An antibody Fv against the sulfur carrier protein ThiS

The binder covers an exposed, largely hydrophobic patch of β-strands on bacterial ThiS, along with a charged rim and the C-terminal tail. Both the structures and the direction of each binding change come from computation and have not been checked by experiment.

The target sequence is: MQVQVNSEKIEIEEGLTIDKFFFSYANKEARGVALAVNDSVVSRKDWAQTVLHENDRILIITATQGG

The starting Fv is: VH: QVQLVQSGSELKKPGASVKVSCKASGYTFDDLDIHWVRQAPGQGLEWMGWISDYTIKPTYADDFKGRFVFSLDTSVSTAYLQISSLKAEDTAVYYCARNDDDILELAYWGQGTLVTVSS VL: DIVMTQSPLSLPVTPGEPASISCKSSQSLYHPEDGIDMLAWYLQKPGQSPQLLIYWAYFRASGVPDRFSGSGSGTDFTLKISRVEAEDVGVYYCKQDYKLYAFGQGTKLEIK

The two are predicted to dock like this:
């Protein structure tokens, strides 16, 4: 299925949860990272239970300071 | 509930020192990272800098390099602001604040500590 | 250093009317890798600590009513209140997160 990450369209496996998507996409730990789907922030504690869908718009923001 | 609880108000004479504490509780943060913000009476907010327990390294805004020292005691989840050689211009409320890890923005604020420096 | 300039500095408003606060930065707050502007808005009600209203230029913080909205990009940002209520009284600050942190001077919103 297709999703948009920041400004890039990407093909991903159907039915991925955010935690599995982030691991495969970023291949790094989630420290200092925020993530929104369709302009709604998803709390890190909810990543494993949140399923991505076709044409979701995903924002991945990385802290430069303060955490 | 995340809480930042600061020490009580201080009345000091010029030339003295003060140490303000900020105890964090009820948190599931990645780190104990604390920002300090000054507000002089009737004035706006000034970001002073922050300290990270990840690097144990303070960062100071330019106007706060010198007499202002940030430190952490992670064993009691407490941050400290020490101001030496106090001047009348240091009279202000000092806030501690912390980013929310999910939005990366200062969502948690202490109640503020009034430091009054008077001759 | 990034300088944040707010206007107006004082904003008297009749309850029920809209309000608009401008914030301009001395350089762009757009973070190209993330595709967002590193700007937040805060309200400090009388006698209280600051509270977060808006982050990343237009995201509302939890519990913030939808009458508050943020907009703008690059160097020019706006906070709008569609209908001002008595509880909205206080001082509004923008803050940039692009390079260290810096607050604007504040805009005091009052009921007239």
């Amino acid at each position: 299925m297709q999703v948009q990450v920041n400004s890039e369209k990407i093909e991903i496996e159907e039915g991925l949860t955010i935690d599995k998507f982030f691991f495969s996409y970023a291949n790094k730990e989630a420290r200092g990272v925020a993530l929104a789907v369709n302009d709604s922030v998803v709390s890190r504690k909810d990543w494993a239970q949140t399923v991505l869908h076709e044409n979701d718009r995903i924002l991945i923001i990385t802290a430069t300071q303060g955490g | 509930q995340v809480q930042l609880v600061q020490s009580g108000s201080e009345l000091k004479k010029p030339g003295a020192s003060v140490k303000v504490s900020c105890k964090a509780s009820g948190y599931t943060f990645d780190d104990l990272d604390i920002h300090w913000v000054r507000q002089a009476p009737g004035q706006g907010l000034e970001w002073m800098g922050w300290i990270s327990d990840y690097t144990i390294k303070p960062t100071y805004a330019d106007d706060f390099k010198g007499r202002f020292v940030f430190s952490l005691d992670t064993s009691v989840s407490t941050a400290y602001l020490q101001i030496s050689s106090l001047k009348a211009e240091d009279t202000a409320v000092y806030y501690c604040a912390r980013n929310d890890d999910d939005i990366l923005e200062l969502a948690y604020w202490g109640q503020g500590t009034l430091v009054t420096v008077s001759s | 250093d990034i300088v944040m300039t707010q206007s107006p500095l004082s904003l008297p408003v009749t309850p029920g009317e809209p309000a608009s606060i401008s914030c301009k930065s001395s350089q762009s707050l757009y973070h190209p890798e993330d595709g967002i502007d590193m700007l937040a808005w805060y309200l400090q009600k009388p006698g209280q600590s600051p509270q977060l209203l808006i982050y990343w230029a237009y995201f509302r913080a939890s519990g913030v009513p939808d009458r508050f909205s943020g907009s703008g990009s690059g160097t020019d940002f706006t906070l709008k209140i569609s209908r001002v209520e008595a509880e909205d009284v206080g001082v509004y600050y923008c803050k940039q997160d692009y390079k260290l942190y810096a607050f604007g001077q504040g805009t005091k919103l009052e009921i007239k």

H: and L: mark the binder's heavy and light chains, and unprefixed residues belong to the target. Numbering runs sequentially along each chain and follows no antibody scheme.

At the start, H:Ile103, H:Leu104, L:Ile36, L:Trp56 and L:Phe59 cover the patch around Ala34, Val41, Leu59 and Ile61. On the rim, H:Asp30 pairs with Arg44 and H:Asp31 with Arg31, while H:Trp50 and CDR-L3 meet the tail, which runs from Thr64 to Gly67. Each round mutates the current lead, initially this Fv.

The first round combines H:Leu104 to Phe in CDR-H3 with L:Tyr101 to Phe in CDR-L3, and modeling suggests that the binder loses affinity. The leucine nestles among Gly32, Val33, Ala34, Ile61, Thr62 and Ala63, whereas the phenylalanine misses Ile61 and Thr62. L:Phe101, meanwhile, touches Gly67 instead of Gln65. A flat ring may fit the patch less well than a branched side chain, but either mutation could be responsible, and both are dropped.

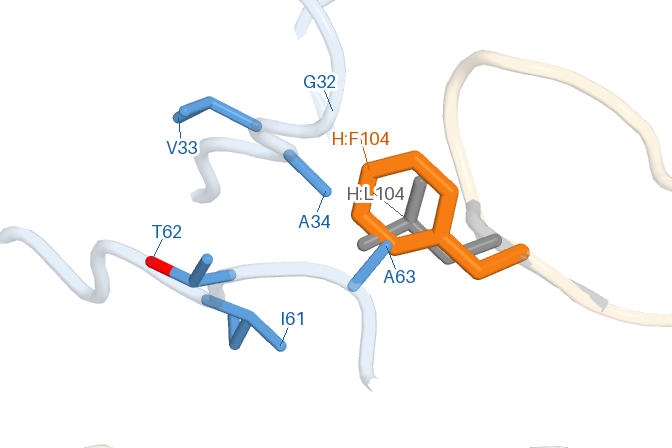
H:Leu104 to Phe beside Gly32 to Ala34 and Ile61 to Ala63, with the old side chain gray, the new one orange and target residues blue. The close-ups each come from a single predicted structure, whose polar contacts are dashed; some don't hold up in repeat predictions, and the text doesn't count them.

Compared with the starting design, a binder carrying H:Trp50 to Phe in CDR-H2 and L:Tyr98 to Trp in CDR-L3 shows little change in predicted affinity. The smaller H:Phe50 keeps Gly66 but loses Gln65, and either ring at L:98 only grazes Thr64. Elsewhere, L:Leu100 loses its backbone hydrogen bond to Gln65 and L:Tyr58 gains a bond to Asp39, perhaps in compensation. Neither mutation is kept.

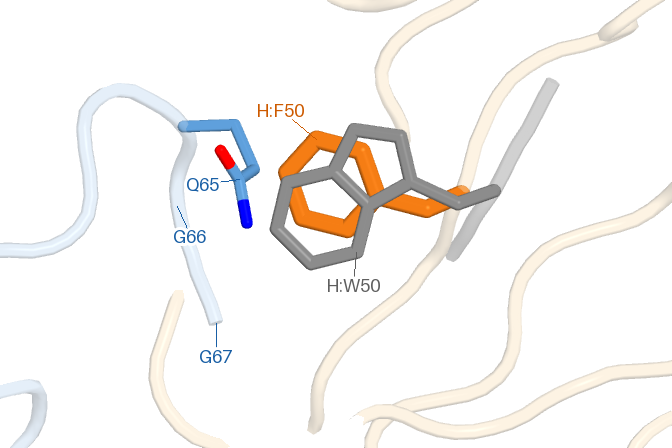
H:Trp50 to Phe beside Gln65, Gly66 and Gly67.

With L:Asp34 to Asn in CDR-L1, the interaction is predicted to be favored. The residue still rests against Ile61 and now hydrogen bonds to the Thr62 backbone. An amide can donate to a backbone carbonyl, which a carboxylate cannot, and it costs less to bury beside hydrophobic residues. That plausibly outweighs the Gln65 contacts lost by H:Trp50 and L:Leu100. This becomes the current lead.

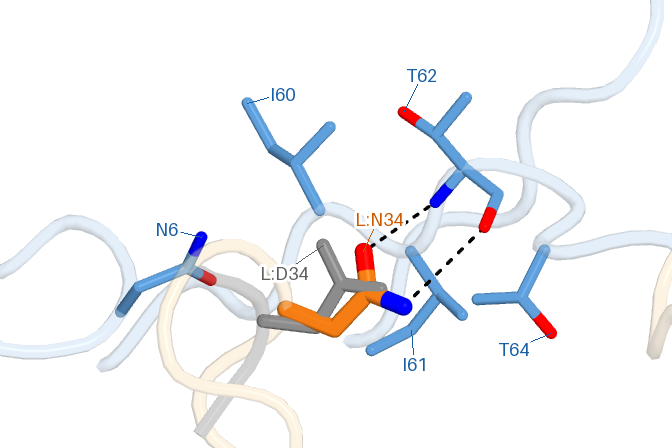
L:Asp34 to Asn with Asn6, Ile60, Ile61, Thr62 and Thr64.

The computed consequence of L:Tyr98 to Ser is preserved binding. Serine, like tyrosine, only brushes Thr64, so the ring probably contributes little. Nearby L:Tyr101 lets go of Gln65 at no apparent cost. The current lead stays.

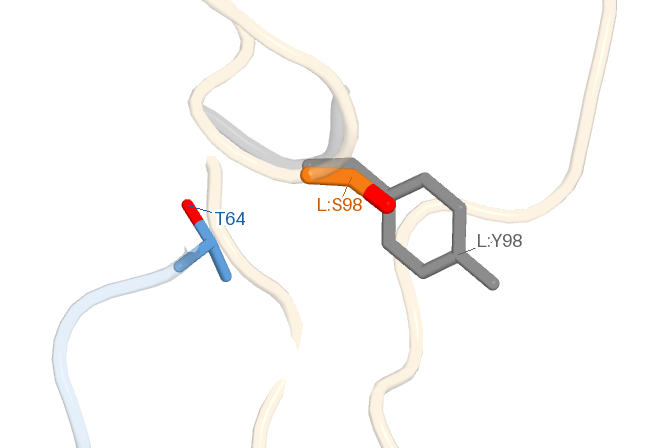
L:Tyr98 to Ser near Thr64.

Upon L:Asn34 to Leu, modeling suggests a large loss of affinity. The complex can no longer be modeled reliably, so there are no new contacts to read. Leucine is close to asparagine in size but has no polar group to offer the Thr62 backbone. Since aspartate also fares better, this position seems to need polarity despite lying against Ile61. Asparagine is retained.

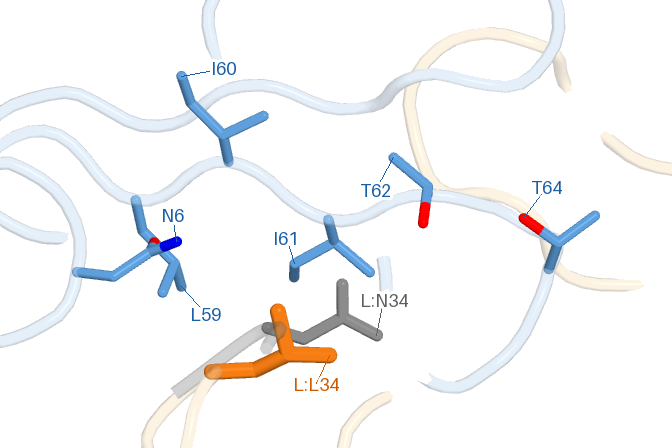
L:Asn34 to Leu with Asn6, Leu59 to Thr62, and Thr64.

Relative to the current lead, the binder carrying L:Phe59 to Trp in CDR-L2 and L:Asp97 to Ser in CDR-L3 shows a predicted gain in affinity. Tryptophan lies over the same Ala36, Asp39, Val41 and Leu59, perhaps covering them more fully. The backbone hydrogen bond to Thr64 passes from L:97 to L:Tyr98. Across the interface, H:Asp33 gains a salt bridge and H:Ser52 a hydrogen bond, both with Arg31. This round cannot apportion the credit, and both mutations go forward.

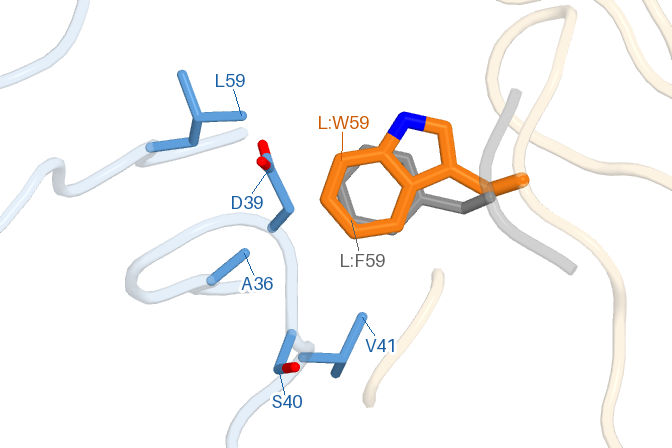
L:Phe59 to Trp with Ala36, Asp39, Ser40, Val41 and Leu59.

With L:Glu33 to Tyr and L:Asn34 to Glu together in CDR-L1, the interaction is expected to be disfavored. In the current lead, L:Glu33 bonds through its backbone to Asn6, while L:Asn34 now touches Asn6 and bonds to the Ile60 backbone. The tyrosine only skims Asn6 and Ser7, and the new glutamate lies against Ile61 without a hydrogen bond. Restoring a charge at L:34 may be costly, though the tyrosine could share the blame. Both are discarded.

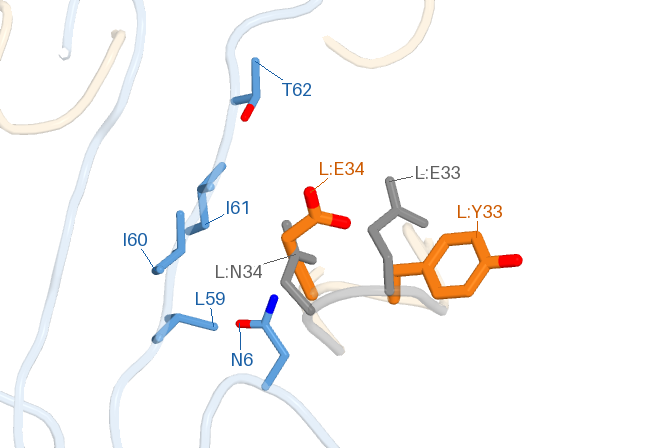
L:Glu33 to Tyr and L:Asn34 to Glu with Asn6 and Leu59 to Thr62.

The predicted consequence of H:Phe29 to Tyr in CDR-H1, paired with L:Tyr101 to Gln, is strengthened binding. Neither old side chain holds a lasting contact in the current lead. H:Tyr29 lies along the helical Arg44 and Lys45 and hydrogen bonds to Ser43 and the Lys45 backbone, while L:Gln101 bonds to the Gly66 backbone. Both add polar groups where the target offers partners, and either may drive the gain.

L:Tyr98 loses its Thr64 bond, but the tail finds a cradle: H:His35 meets Gly67, framework H:Trp47 meets Gly66, and H:Trp50 bonds to the Gln65 backbone. This design becomes the current lead.

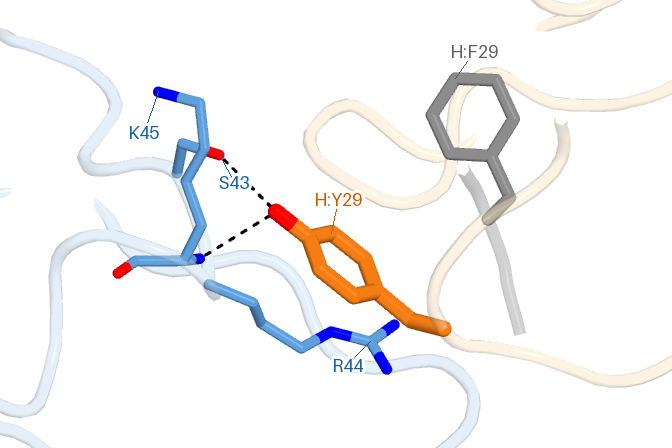
H:Phe29 to Tyr with Ser43, Arg44 and Lys45.

Modeling suggests that H:Asp33 to Glu, in CDR-H1, costs affinity. The charge is the same, but the longer side chain gives up the Arg31 salt bridge and merely grazes Gly67, so reach appears to matter. H:His35 and H:Trp50 also lose their holds on Gly67 and Gln65, and H:Tyr54 loses a hydrogen bond to Glu29. New light-chain contacts with Asn6, Ile61 and Thr64 do not make up for this, and aspartate stays.

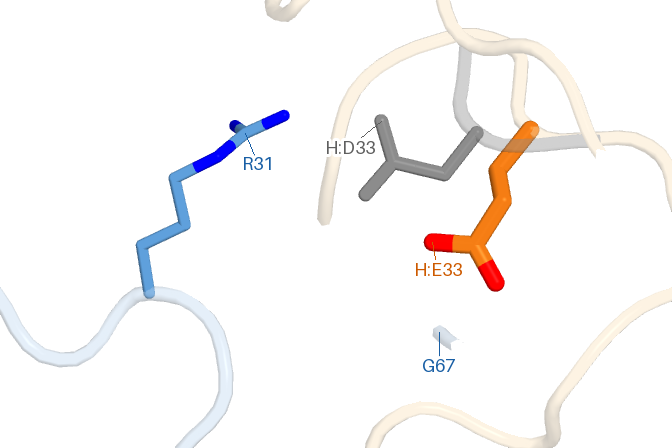
H:Asp33 to Glu with Arg31 and Gly67.

Against the current lead, L:Gly35 to Leu in CDR-L1 brings no real change in predicted affinity. Leucine reaches Asn6, Ser7 and Leu59, where glycine has no stable contact. The loop also switches partners: L:Glu33 bonds to Asn6 instead of Ser7, and L:Asn34 leaves Asn6 for Ile61 and the Thr62 backbone. H:Tyr54 loses Glu29. Contacts seem to be traded more than added, and the mutation is not kept.

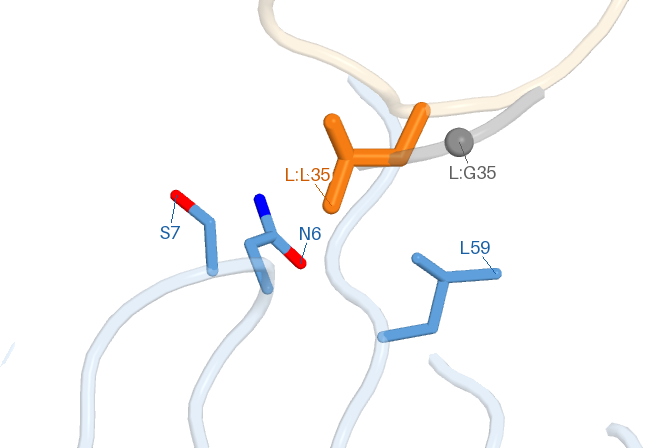
L:Gly35 to Leu with Asn6, Ser7 and Leu59.

When L:Gly35 to Leu is joined by the reversion L:Ser97 to Asp, the interaction is predicted to be essentially unaffected. The leucine behaves as before. Both L:Ser97, in the current lead, and the aspartate bond to Thr64 through the backbone, which may explain the tolerance. This hints that L:Trp59 supplied the earlier gain, although the background differs. The current lead is unchanged.

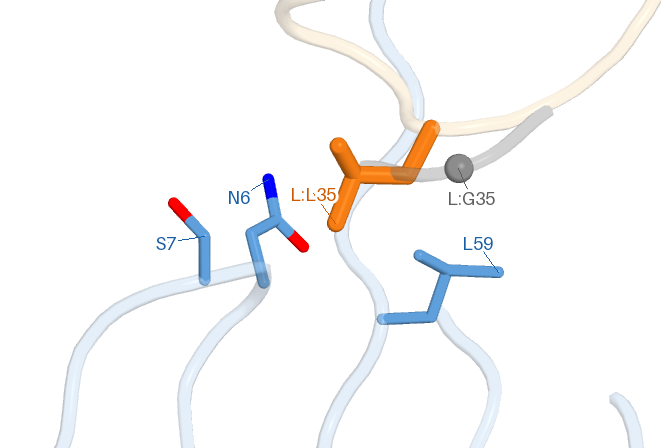
L:Gly35 to Leu, here accompanying L:Ser97 to Asp, with Asn6, Ser7 and Leu59.

The modeled consequence of L:Gly35 to Leu with L:Ala61 to Leu in CDR-L2 is preserved binding. L:Leu35 again meets Asn6, Ser7 and Leu59 with the same loop shift. Neither side chain at L:61 engages the target, so the extra bulk presumably has nothing to bury. The pair is set aside.

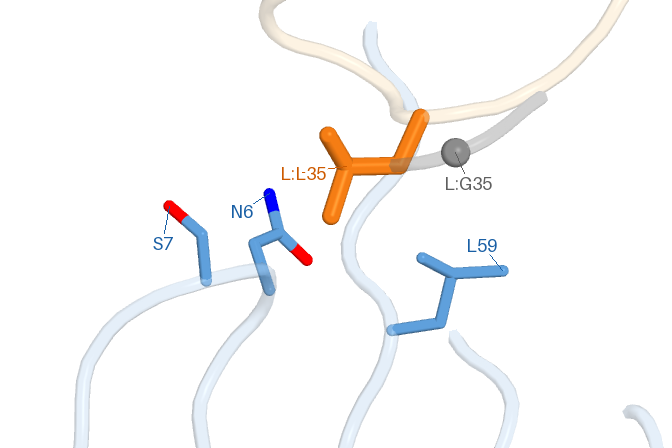
L:Gly35 to Leu, here accompanying L:Ala61 to Leu, with Asn6, Ser7 and Leu59.

With H:Tyr54 to Glu in CDR-H2 alongside L:Gly35 to Leu, modeling suggests that the binder retains its affinity. Tyrosine leans on Arg31 and hydrogen bonds to Glu29; glutamate stays against Arg31 and replaces that bond with a salt bridge to the arginine. L:Leu35 repeats its contacts, while H:Asp30 loses its salt bridge to Arg44. Neither mutation is adopted.

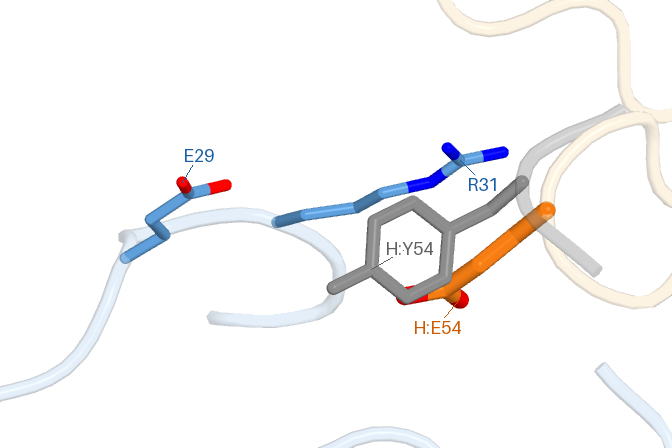
H:Tyr54 to Glu, here accompanying L:Gly35 to Leu, with Glu29 and Arg31.

Carrying H:Tyr54 to Glu alone, the binder shows about the same predicted affinity as the current lead. The Arg31 salt bridge again replaces the Glu29 bond, and L:Glu33 loses its backbone bond to Ser7. With H:Asp31 and H:Asp33 already paired to Arg31, another acid may add little. Tyrosine stays.

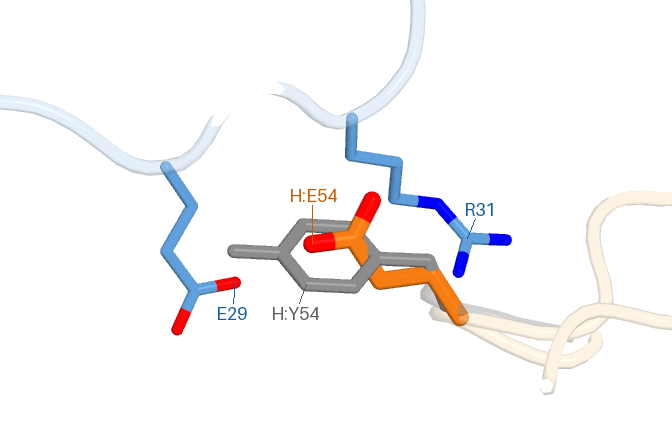
H:Tyr54 to Glu on its own, with Glu29 and Arg31.

With H:Tyr54 to Phe and, in CDR-L3, L:Leu100 to Phe, the interaction is predicted to be disfavored. H:Phe54 keeps Arg31 but lacks the hydroxyl for Glu29. L:Phe100 contacts Gly66 where leucine contacts Gln65, and although L:Tyr98 regains Thr64, H:His35 and H:Trp47 lose the tail. Other variants shed the Glu29 bond without penalty, so disturbance of the tail is the likelier cause, but the mutations are not separated. Both are dropped.

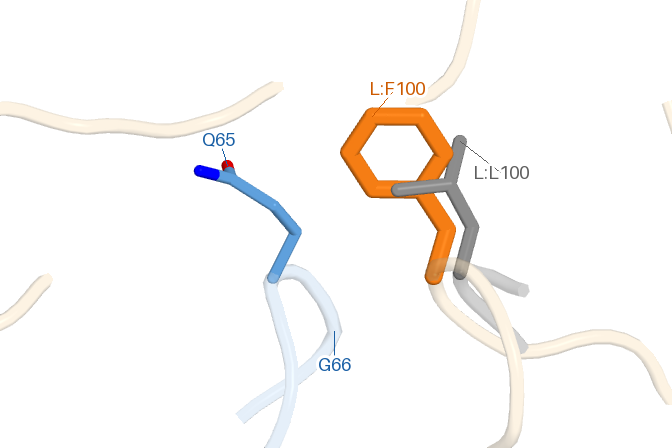
L:Leu100 to Phe with Gln65 and Gly66.

The expected consequence of L:Leu100 to Gly is weakened binding. Without a side chain, the residue scarcely reaches Gln65 or Gly66. H:His35 and H:Trp47 lose the tail, and H:Trp50 loses its Gln65 bond, while CDR-L1 shifts toward Ile61 and Thr62. Leucine may be the right size to seat the tail against the heavy chain, which would also fit the phenylalanine result. It is retained.

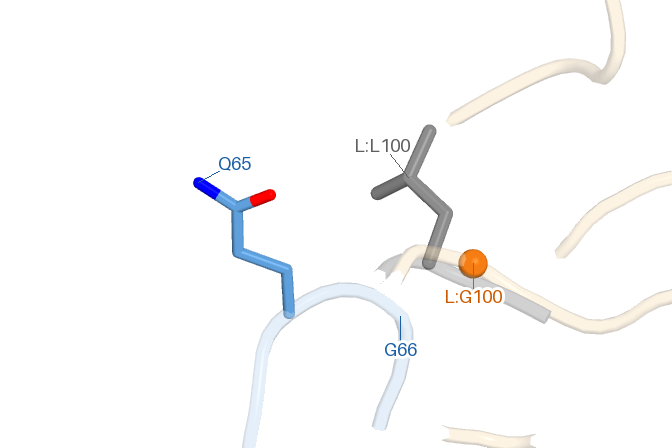
L:Leu100 to Gly with Gln65 and Gly66.

Modeling suggests a loss of affinity upon H:Asn99 to His in CDR-H3 together with L:Ile36 to Leu in CDR-L1. Histidine, like asparagine in the current lead, hardly contacts Gly67, and L:36 moves from Leu59 to Ile61. These local changes explain little. More telling, perhaps, the same tail contacts of H:His35, H:Trp47 and H:Trp50 disappear, though which mutation causes this is unclear. Neither is kept.

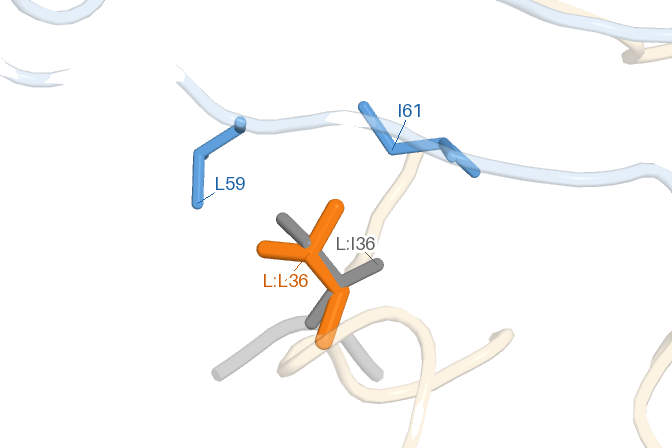
L:Ile36 to Leu with Leu59 and Ile61.

Compared with the current lead, the binder carrying L:Met38 to Phe in CDR-L1 shows little change in computed affinity. The ring keeps methionine's contact with Ile61 and extends to Thr64. L:Asn34 exchanges the Ile60 backbone for that of Thr62, and L:Glu33 exchanges Ser7 for Asn6. There seems to be room for the ring but no benefit, so methionine stays.

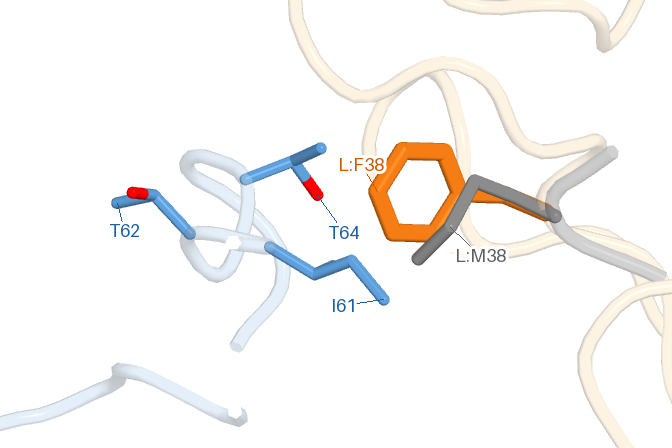
L:Met38 to Phe with Ile61, Thr62 and Thr64.

The best design overall carries H:Phe29 to Tyr, L:Asp34 to Asn, L:Phe59 to Trp, L:Asp97 to Ser and L:Tyr101 to Gln. It is predicted to bind far better than the starting Fv, and its interface is modeled with confidence.

Its sequence is: VH: QVQLVQSGSELKKPGASVKVSCKASGYTYDDLDIHWVRQAPGQGLEWMGWISDYTIKPTYADDFKGRFVFSLDTSVSTAYLQISSLKAEDTAVYYCARNDDDILELAYWGQGTLVTVSS VL: DIVMTQSPLSLPVTPGEPASISCKSSQSLYHPENGIDMLAWYLQKPGQSPQLLIYWAYWRASGVPDRFSGSGSGTDFTLKISRVEAEDVGVYYCKQSYKLQAFGQGTKLEIK

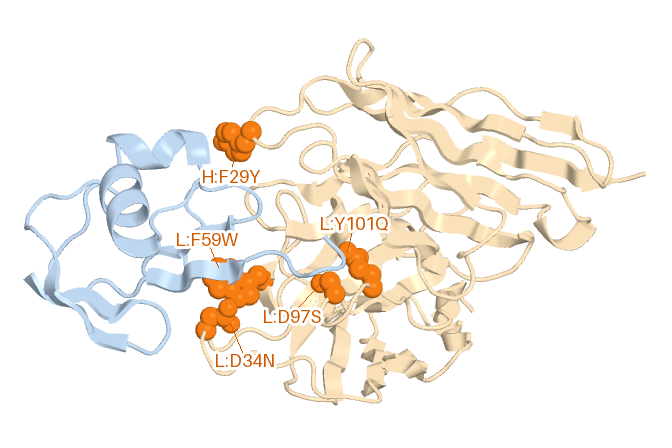
The whole final complex, with the target pale blue, the binder pale orange and side chains that differ from the start as orange spheres.

For this target, the predictions favor a hydrophobic center with well-placed polar groups around it. Over Ala34, Val41, Leu59 and Ile61, that means aliphatic H:Ile103, H:Leu104 and L:Ile36 beside aromatic L:Tyr55, L:Trp56 and L:Trp59. The clearest preference is at L:34, where a short, neutral amide can bond to the backbone at Ile60 or Thr62. Acids there accompany weaker predicted binding, and leucine is especially to be avoided.

On the rim, the models favor acids facing Arg31 and Arg44, specifically the shorter aspartate at H:33, with H:Asp102 bonding to Ser43 and the Arg44 backbone. Along the tail, they favor leucine at L:100 and an intact cradle of H:His35, H:Trp47 and H:Trp50. Tyrosine at H:29 and glutamine at L:101 are supported as a pair. Designs with phenylalanine at H:104 or L:100 fare worse, though each carries a second mutation. Extra bulk at L:35, L:38, L:61 or L:98, or another acid at H:54, brings no predicted gain.